Target, peptide methionine sulfoxide reductase MsrB: MAVQKITRTEEEWRRLLTPEQYRILREHGTEPAFTGAYWNHKEPGIYRCAGCGLPLFSSEAKYDSGTGWPSFYAPIDPTHVETSDDYSLGMHRIEVHCAACGGHLGHVFPDGPPPTGLRYCINSAALVFEPADQAP

Starting nanobody (VHH): EVQLVESGGGLVQPGGSLRLSCAASGFTFSNYWMSWVRQAPGKGLEWIGRIFPGLFTSYNPSLQSLVTISRDNSKNTLYLQMNSLRAEDTATYYCARGEFPGGIQVYYWGQGTTVTVSS

Backbone model:
């Protein structure tokens, strides 16, 4: 489990990310429900961090939560994501971010399906999909 | 300017081993995932594997028992260790730096180094 932290300047991140990716990954934004690329996406494969490319979620853990955001019951590897307490909006939520680059992904809730009971509610703009039958 | 220079290719006997190197410059090496890709004569590109900052790797399943990818971020160098080489491993081997500008995967490629596996 050797996820090494990476560091980049704000200027580097702005050069590498689209404005929407930057708003989500670096500024903790949230895309509007039912607007992202992956809320109803069902192709087999893996979802990688849009900032650094680290694999974060597998299509095997993806399910339709009805929320309008991509939802997963587990990360592809628990060491690839990290969490923090989030008290914004007058409530307590658990924020989820990429373990390598720190990019904000979304939140995890305890209302998910078996086997974990967890719902990782993730912004599409934080992810890039890699189909199962393709590699670079 | 981004540069990737592969080395360590050459002639090797079947069953032999070889380690390829890729020297990186012009960017912060430790911030990027890196890949190895090969192209046998007259064939298309075949992905070998990739390594993220640190030790996490993923491999082409057909090759994973034969190869090991590692990196030394302090030397800006990527490595490919190949064991039990076969004639079908004869190819030009390229390293590549990956990124997602605008959500589209793009690689910057090296010049390649040629490996020939022959008696």
């Amino acid at each position: 489990m050797a996820v090494q932290k990476i560091t980049r300047t704000e200027e580097e991140w702005r050069r590498l990310l689209t404005p929407e990716q930057y708003r989500i990954l670096r500024e903790h934004g949230t895309e509007p429900a039912f607007t992202g690329a992956y809320w109803n996406h069902k192709e087999p494969g893996i979802y990688r961090c849009a900032g650094c490319g680290l694999p974060l979620f597998s299509s095997e853990a993806k399910y339709d939560s009805g929320t309008g955001w991509p939802s997963f019951y587990a990360p592809i590897d628990p060491t690839h994501v990290e969490t923090s307490d989030d008290y914004s909006l007058g409530m307590h939520r658990i924020e989820v971010h990429c373990a390598a680059c720190g990019g904000h992904l979304g939140h995890v809730f305890p209302d998910g399906p078996p086997p974990t009971g967890l719902r990782y509610c993730i912004n599409s703009a934080a992810l890039v999909f890699e189909p199962a039958d393709q590699a670079p | 300017e981004v540069q990737l220079v592969e080395s360590g290719g050459g002639l090797v006997q079947p069953g032999g081993s070889l380690r390829l190197s890729c020297a990186a410059s012009g960017f912060t090496f430790s911030n990027y995932w890196m890949s190895w890709v090969r192209q046998a004569p007259g064939k298309g590109l075949e992905w070998i594997g990739r390594i993220f900052p640190g030790l996490f790797t993923s491999y082409n399943p057909s090759l994973q028992s034969l190869v090991t990818i590692s990196r030394d971020n302090s030397k800006n160098t990527l490595y490919l260790q190949m064991n039990s080489l076969r004639a079908e491993d004869t190819a030009t081997y390229y390293c590549a730096r990956g990124e997602f500008p605008g959500g589209i995967q793009v690689y910057y490629w090296g010049q390649g180094t040629t490996v020939t596996v022959s008696s």

The site on MsrB centered on Arg48, in a strand, and the following loop from Ala50 to Pro55. Around these lay the N-terminal segment from Val3 to Arg8, helical Leu16 and His80, strand residues Val128 and Glu130, and the tail ending at Pro136.

The nanobody covered the center with Trp33 from CDR1, Phe52 and Phe56 from CDR2, and Phe100 from CDR3. Its Gln105 and Arg50 made polar contacts with target Arg48 and Glu130, respectively, while Asn31 met the N-terminal segment and Trp47 and Tyr107 met the tail. Residues are numbered sequentially along each chain, without an antibody numbering scheme. Every structure and effect on binding described here was predicted by computation, not measured.

## Variant 1: F100Q

Phe100 in CDR3 rested against target Arg48, Ala50, Gly53 and Val128. Replacing it with glutamine was computed to be strongly unfavorable relative to the start. The variant had no reliable predicted pose, probably because a flexible, polar amide could not reproduce the packing of a broad aromatic ring.

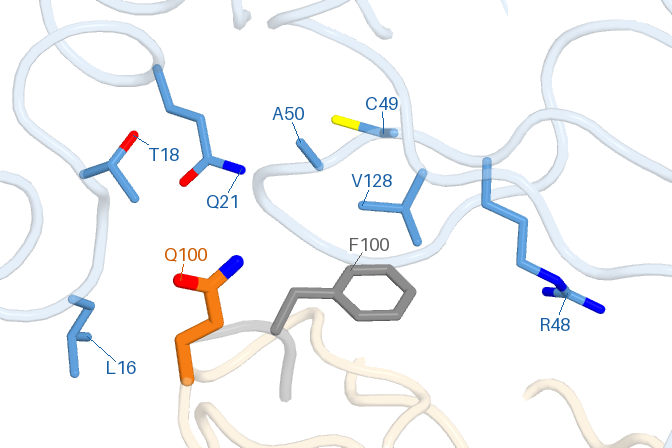
F100Q, with the old side chain in gray, the new one in orange, and target residues, including Arg48, Ala50 and Val128, in blue. Dashes in these pictures mark polar contacts in a single prediction; the text goes by what most predictions agree on, which may be fewer bonds.

## Variant 2: G54N

Gly54 in CDR2 only grazed target Ala2 and Gln4. The calculation strongly favored asparagine here, and G54N became the running best. The new side chain formed a hydrogen bond with target His80, suggesting that a short amide could reach a polar partner that glycine had left unused.

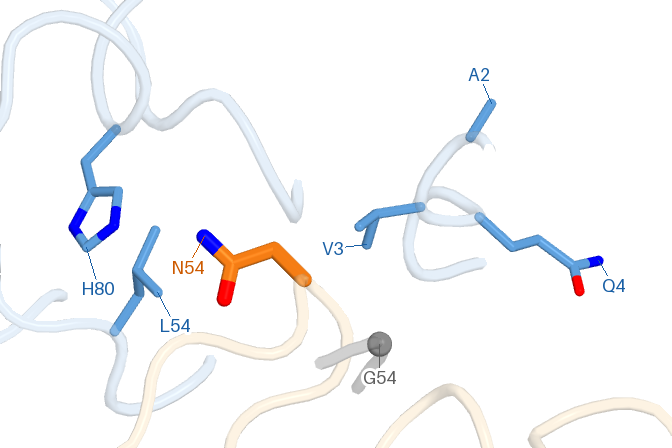
G54N beside target Ala2, Val3, Gln4, Leu54 and His80.

## Variant 3: F56Y

F56Y added a hydroxyl to the CDR2 ring that lay against target Pro55 and His80. The substitution was computed to be roughly neutral and was not carried forward. Tyrosine kept the same partners, so the ring probably did the work and the hydroxyl mattered little.

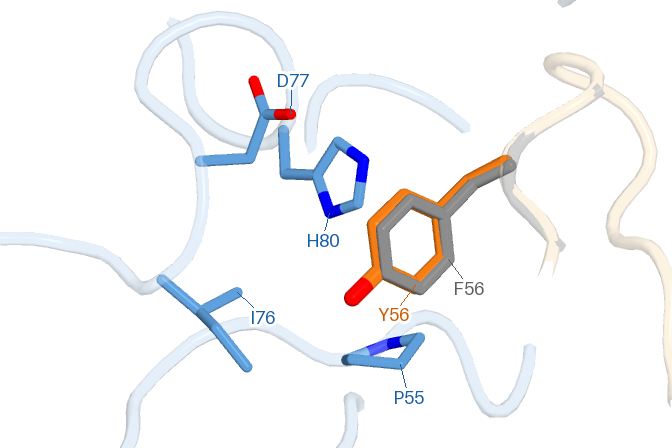
F56Y with target Pro55, Ile76, Asp77 and His80.

## Variant 4: F100L

Leucine replaced Phe100, which in the running best touched target Arg48, Gly53 and Val128. This was heavily disfavored by the calculation, and the nanobody could not be placed with confidence. Taken with F100Q, the result suggested that hydrophobicity alone was insufficient and that the ring's size or flat shape mattered.

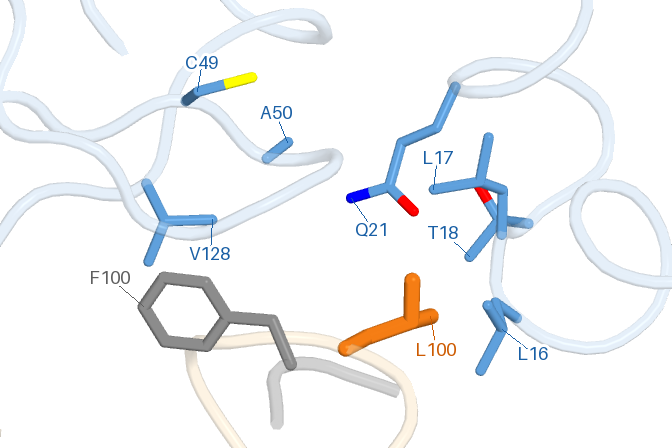
F100L near target Leu16, Gln21, Cys49, Ala50 and Val128.

## Variant 5: N54M

N54M exchanged the asparagine that hydrogen-bonded to target His80 for a longer, largely nonpolar methionine. It was computed to be highly unfavorable, and no dependable complex emerged. Loss of the hydrogen bond was a plausible cause, since a thioether is a poor stand-in for an amide.

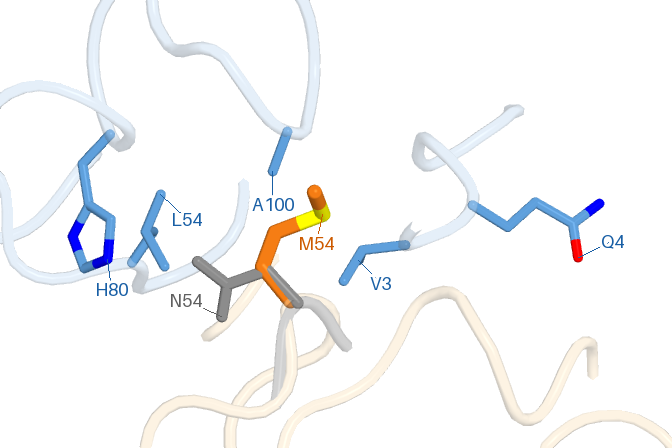
N54M laid onto the earlier design's pose, with target Gln4, Leu54 and His80.

## Variant 6: Q105Y

Gln105 in CDR3, a hydrogen-bond partner of target Arg48, was changed to tyrosine. The calculation strongly disfavored the substitution and left the binding geometry uncertain. Glutamine's carbonyl suits an arginine donor, and the bulky, rigid phenol may have been unable to put an acceptor in the same place.

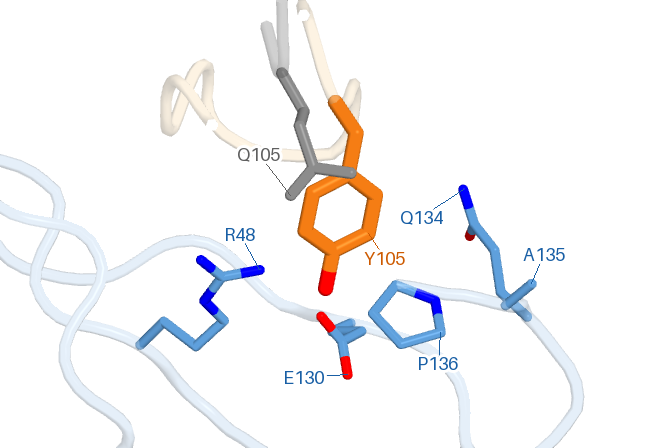
Q105Y superimposed on the earlier pose, near target Arg48, Glu130 and Pro136.

## Variant 7: G103M

Gly103 in CDR3 made only glancing contact with target Gln21 and Val128. Methionine at this position was computed to be very unfavorable, with no trustworthy pose. The loop may have lacked room for a side chain, or needed a backbone conformation that glycine adopts most easily.

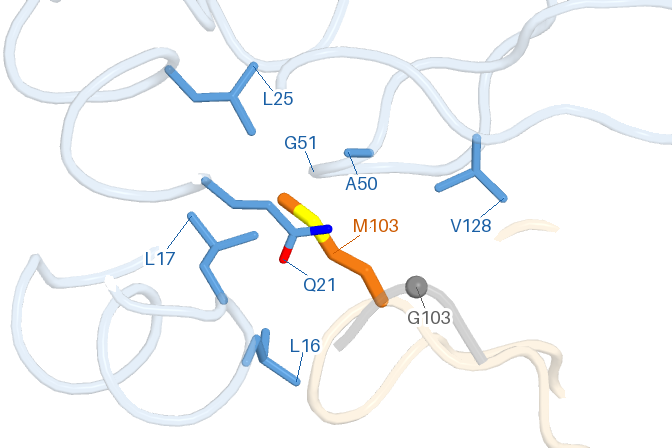
G103M on the earlier pose, among target Leu16, Gln21, Ala50 and Val128.

## Variant 8: Y32L

Y32L put leucine in place of a CDR1 tyrosine that just brushed target Arg8. It was disfavored by a wide margin, and the calculation did not settle on a reliable complex. So slight a contact did not explain the result, although the ring may have supported the nanobody's own loops.

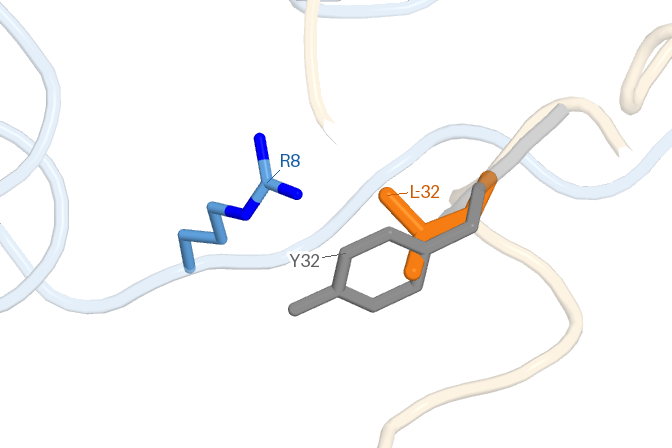
Y32L placed on the earlier pose, next to target Arg8.

## Variant 9: F56I

Phe56, lying against target Pro55 and His80, was replaced by isoleucine. The change was computed to be strongly unfavorable and gave no credible pose. Because tyrosine had been tolerated, the likely requirement was an aromatic face, which fits against proline and histidine rings in a way that a branched aliphatic chain cannot.

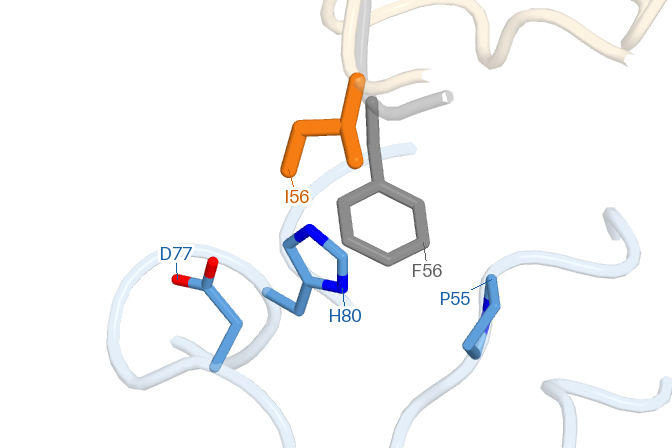
F56I overlaid on the earlier pose, with target Pro55, Asp77 and His80.

## Variant 10: Y107T

Tyr107 in CDR3 leaned on Pro136, the last residue of the target. Substituting threonine was sharply disfavored by the calculation, leaving the nanobody's placement unresolved. The shorter side chain probably could not cover the proline, and it may also have given CDR3 less support.

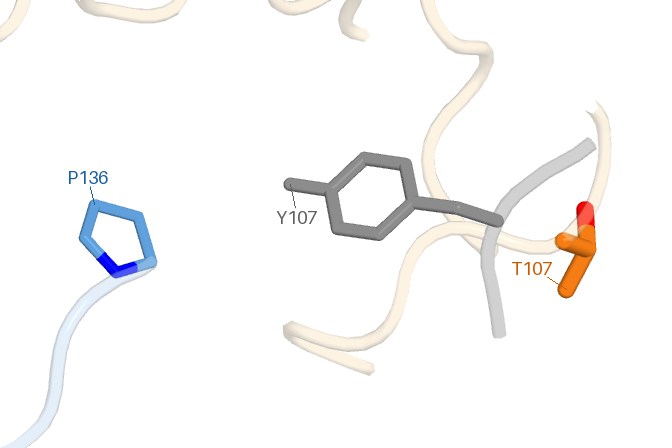
Y107T on the earlier pose, beside target Pro136.

## Variant 11: N31S

Asn31 in CDR1 contacted target Ile6 and Arg8 and hydrogen-bonded to the backbone of Thr7. Shortening it to serine was computed to be highly unfavorable. The resulting pose was unreliable, but serine's hydroxyl plausibly fell short of the backbone that the amide had reached.

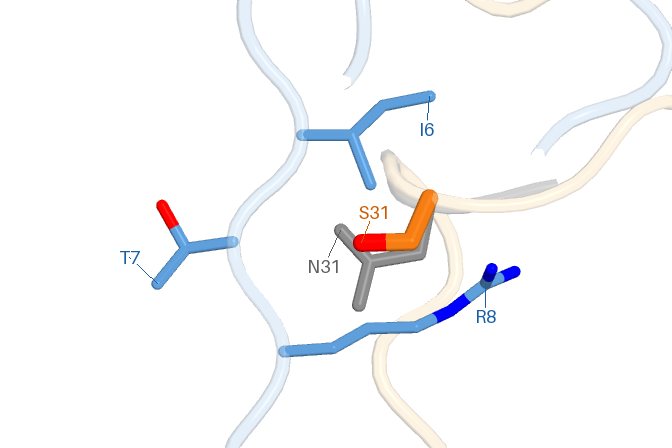
N31S alongside target Ile6, Thr7 and Arg8.

## Variant 12: F52L

F52L altered the CDR2 phenylalanine that lay across target Gly53, Leu54 and Pro55. The calculation heavily disfavored leucine and produced no convincing arrangement of the two proteins. A flat ring can lie close to the exposed backbone around a glycine, and leucine probably matched that surface less well.

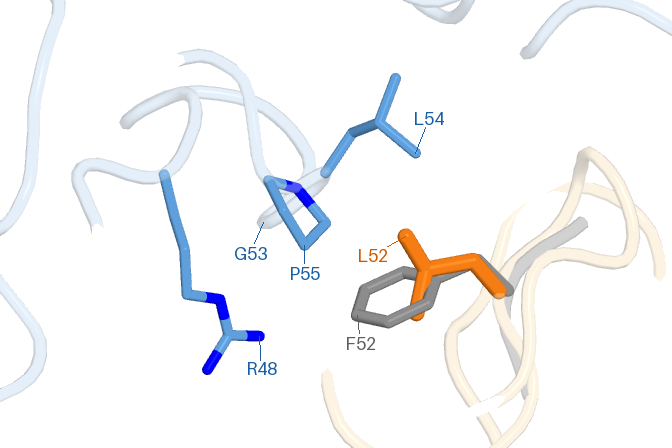
F52L laid onto the earlier pose, with target Arg48, Gly53, Leu54 and Pro55.

## Variant 13: N54I

Isoleucine took the place of Asn54, the hydrogen-bond partner of target His80. This substitution was computed to be very unfavorable, and no pose could be trusted. The side chain could not hydrogen-bond, and its branching near the backbone may also have strained the CDR2 loop.

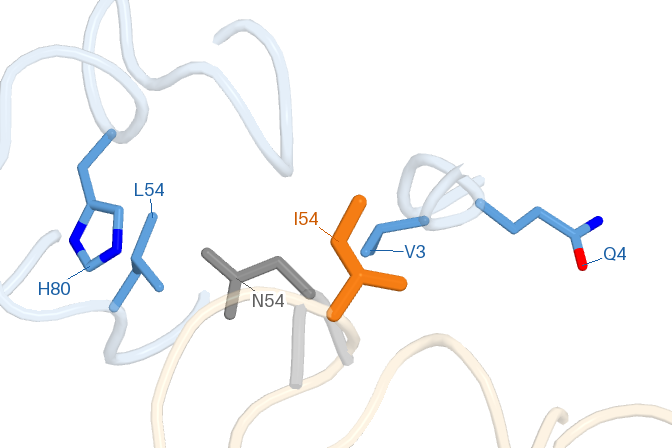
N54I on the earlier pose, near target Val3, Gln4, Leu54 and His80.

## Variant 14: P101I

Pro101 in CDR3 was in marginal contact with target Leu16. Isoleucine was favored by the calculation, and P101I joined G54N in the running best. Ile101 still only skimmed Leu16, but neighboring Phe100 gained a contact with target Cys49. Releasing proline's backbone constraint may have let the loop seat that ring better.

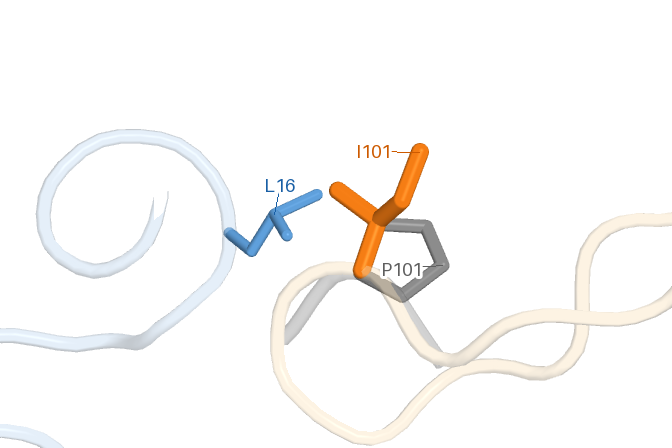
P101I next to target Leu16.

## Variant 15: E99Q

E99Q removed the charge from a CDR3 glutamate that lightly touched target Arg8 and Leu16. It was computed to be favorable and was added to the running best. Gln99 retained only the faint contact with Leu16, so the contacts did not explain the gain. One possibility was that a neutral amide cost less to shield from water than a carboxylate.

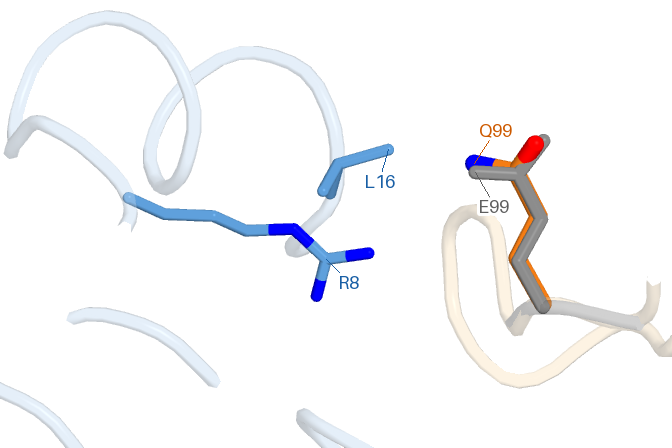
E99Q with target Arg8 and Leu16.

## Variant 16: N54F

In the updated running best, Asn54 still hydrogen-bonded to target His80. Exchanging it for phenylalanine was strongly disfavored by the calculation. The ring touched target Val3, Gln4, Leu54, His80 and Ala100, but the hydrogen bond was gone.

Nearby, the nanobody's Ser30 and Pro53 lost contact with target Gln4, Pro53 met target Ile6, and the Asn31 backbone gained a hydrogen bond to target Arg8. The broader packing apparently did not compensate for the lost polar interaction and the rearrangement around it.

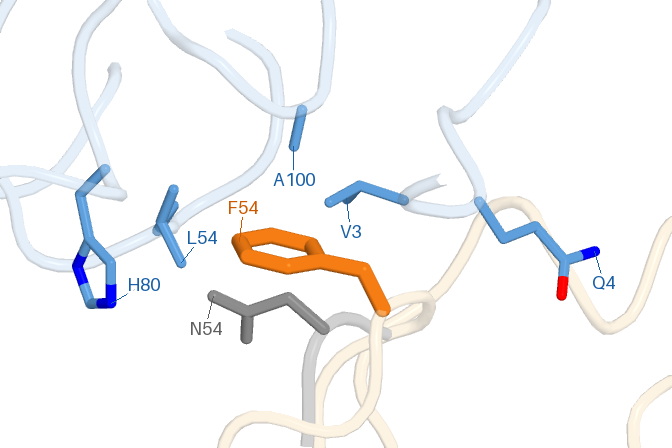
N54F among target Val3, Gln4, Leu54, His80 and Ala100.

## Variant 17: R50Q

Arg50 in CDR2 formed a salt bridge with target Glu130 while sitting close to the like charge of target Arg48. Neutral glutamine was computed to be highly unfavorable, and the complex was no longer confidently predicted. The salt bridge was probably worth more than any relief from repulsion between the arginines.

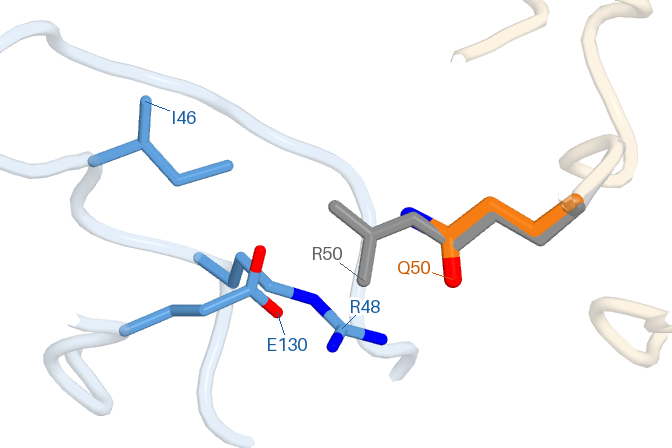
R50Q superimposed on the earlier pose, with target Ile46, Arg48 and Glu130.

## Variant 18: N54Y

N54Y replaced the amide bonded to target His80 with a phenol. The calculation disfavored it by a large margin and yielded no dependable pose. Tyrosine can hydrogen-bond, but its hydroxyl sits much farther from the backbone and probably could not reproduce asparagine's geometry.

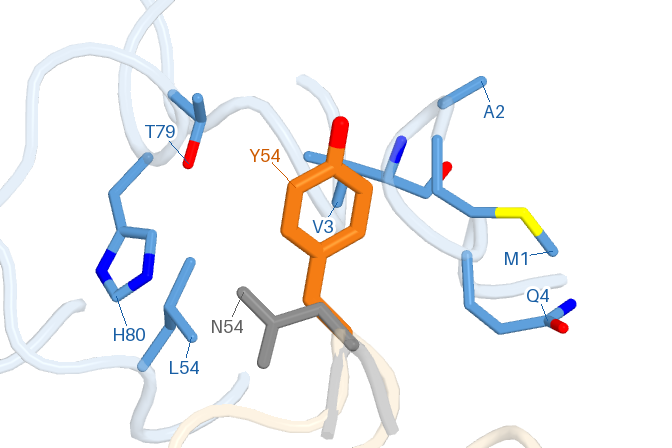
N54Y overlaid on the earlier pose, near target Val3, Gln4, Thr79 and His80.

## The overall best design

The best design was variant 15, carrying G54N, P101I and E99Q: EVQLVESGGGLVQPGGSLRLSCAASGFTFSNYWMSWVRQAPGKGLEWIGRIFPNLFTSYNPSLQSLVTISRDNSKNTLYLQMNSLRAEDTATYYCARGQFIGGIQVYYWGQGTTVTVSS

It was strongly favored over the start by the calculation, and its interface was predicted with confidence. The aromatic core remained, joined by the hydrogen bond from Asn54 to target His80 and a backbone-to-backbone hydrogen bond from Gly102 to target Leu16. The contact between Phe100 and target Cys49 seen in variant 14 did not persist.

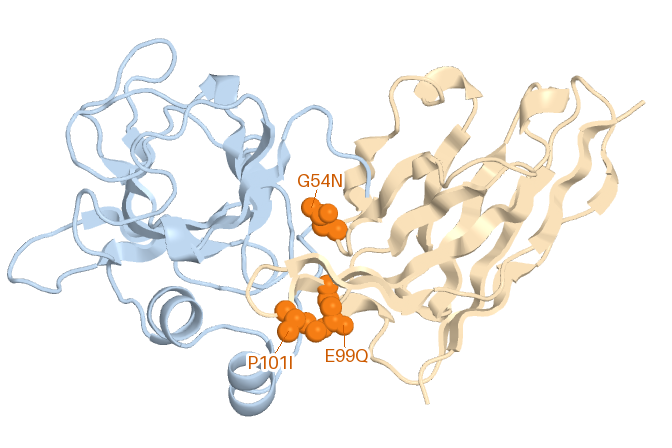
The whole final complex, with the target in pale blue, the nanobody in pale orange, and the side chains from G54N, E99Q and P101I as orange spheres.

## What this target wants from a binder

The predictions favored aromatic side chains over the target's Arg48 to Pro55 stretch: phenylalanine at binder positions 52 and 100, and phenylalanine or tyrosine at 56. Tyr107 was preferred to threonine against target Pro136. Trp33 and Trp47 also lay in the interface but were never varied.

Around that core, the predictions favored polar side chains of suitable reach: Asn31 for the backbone of target Thr7, Asn54 for His80, Gln105 for Arg48, and positively charged Arg50 for Glu130. In CDR3, glutamine at 99 and isoleucine at 101 were preferred despite little direct contact.

The substitutions to avoid, by these predictions, were those that traded interface rings for smaller aliphatic or polar groups, put hydrophobic or aromatic residues at binder position 54, or disturbed the polar pairings. Light contact did not mean that a position was free to change, since replacing the binder's Tyr32 with leucine or Gly103 with methionine was computed to be strongly unfavorable.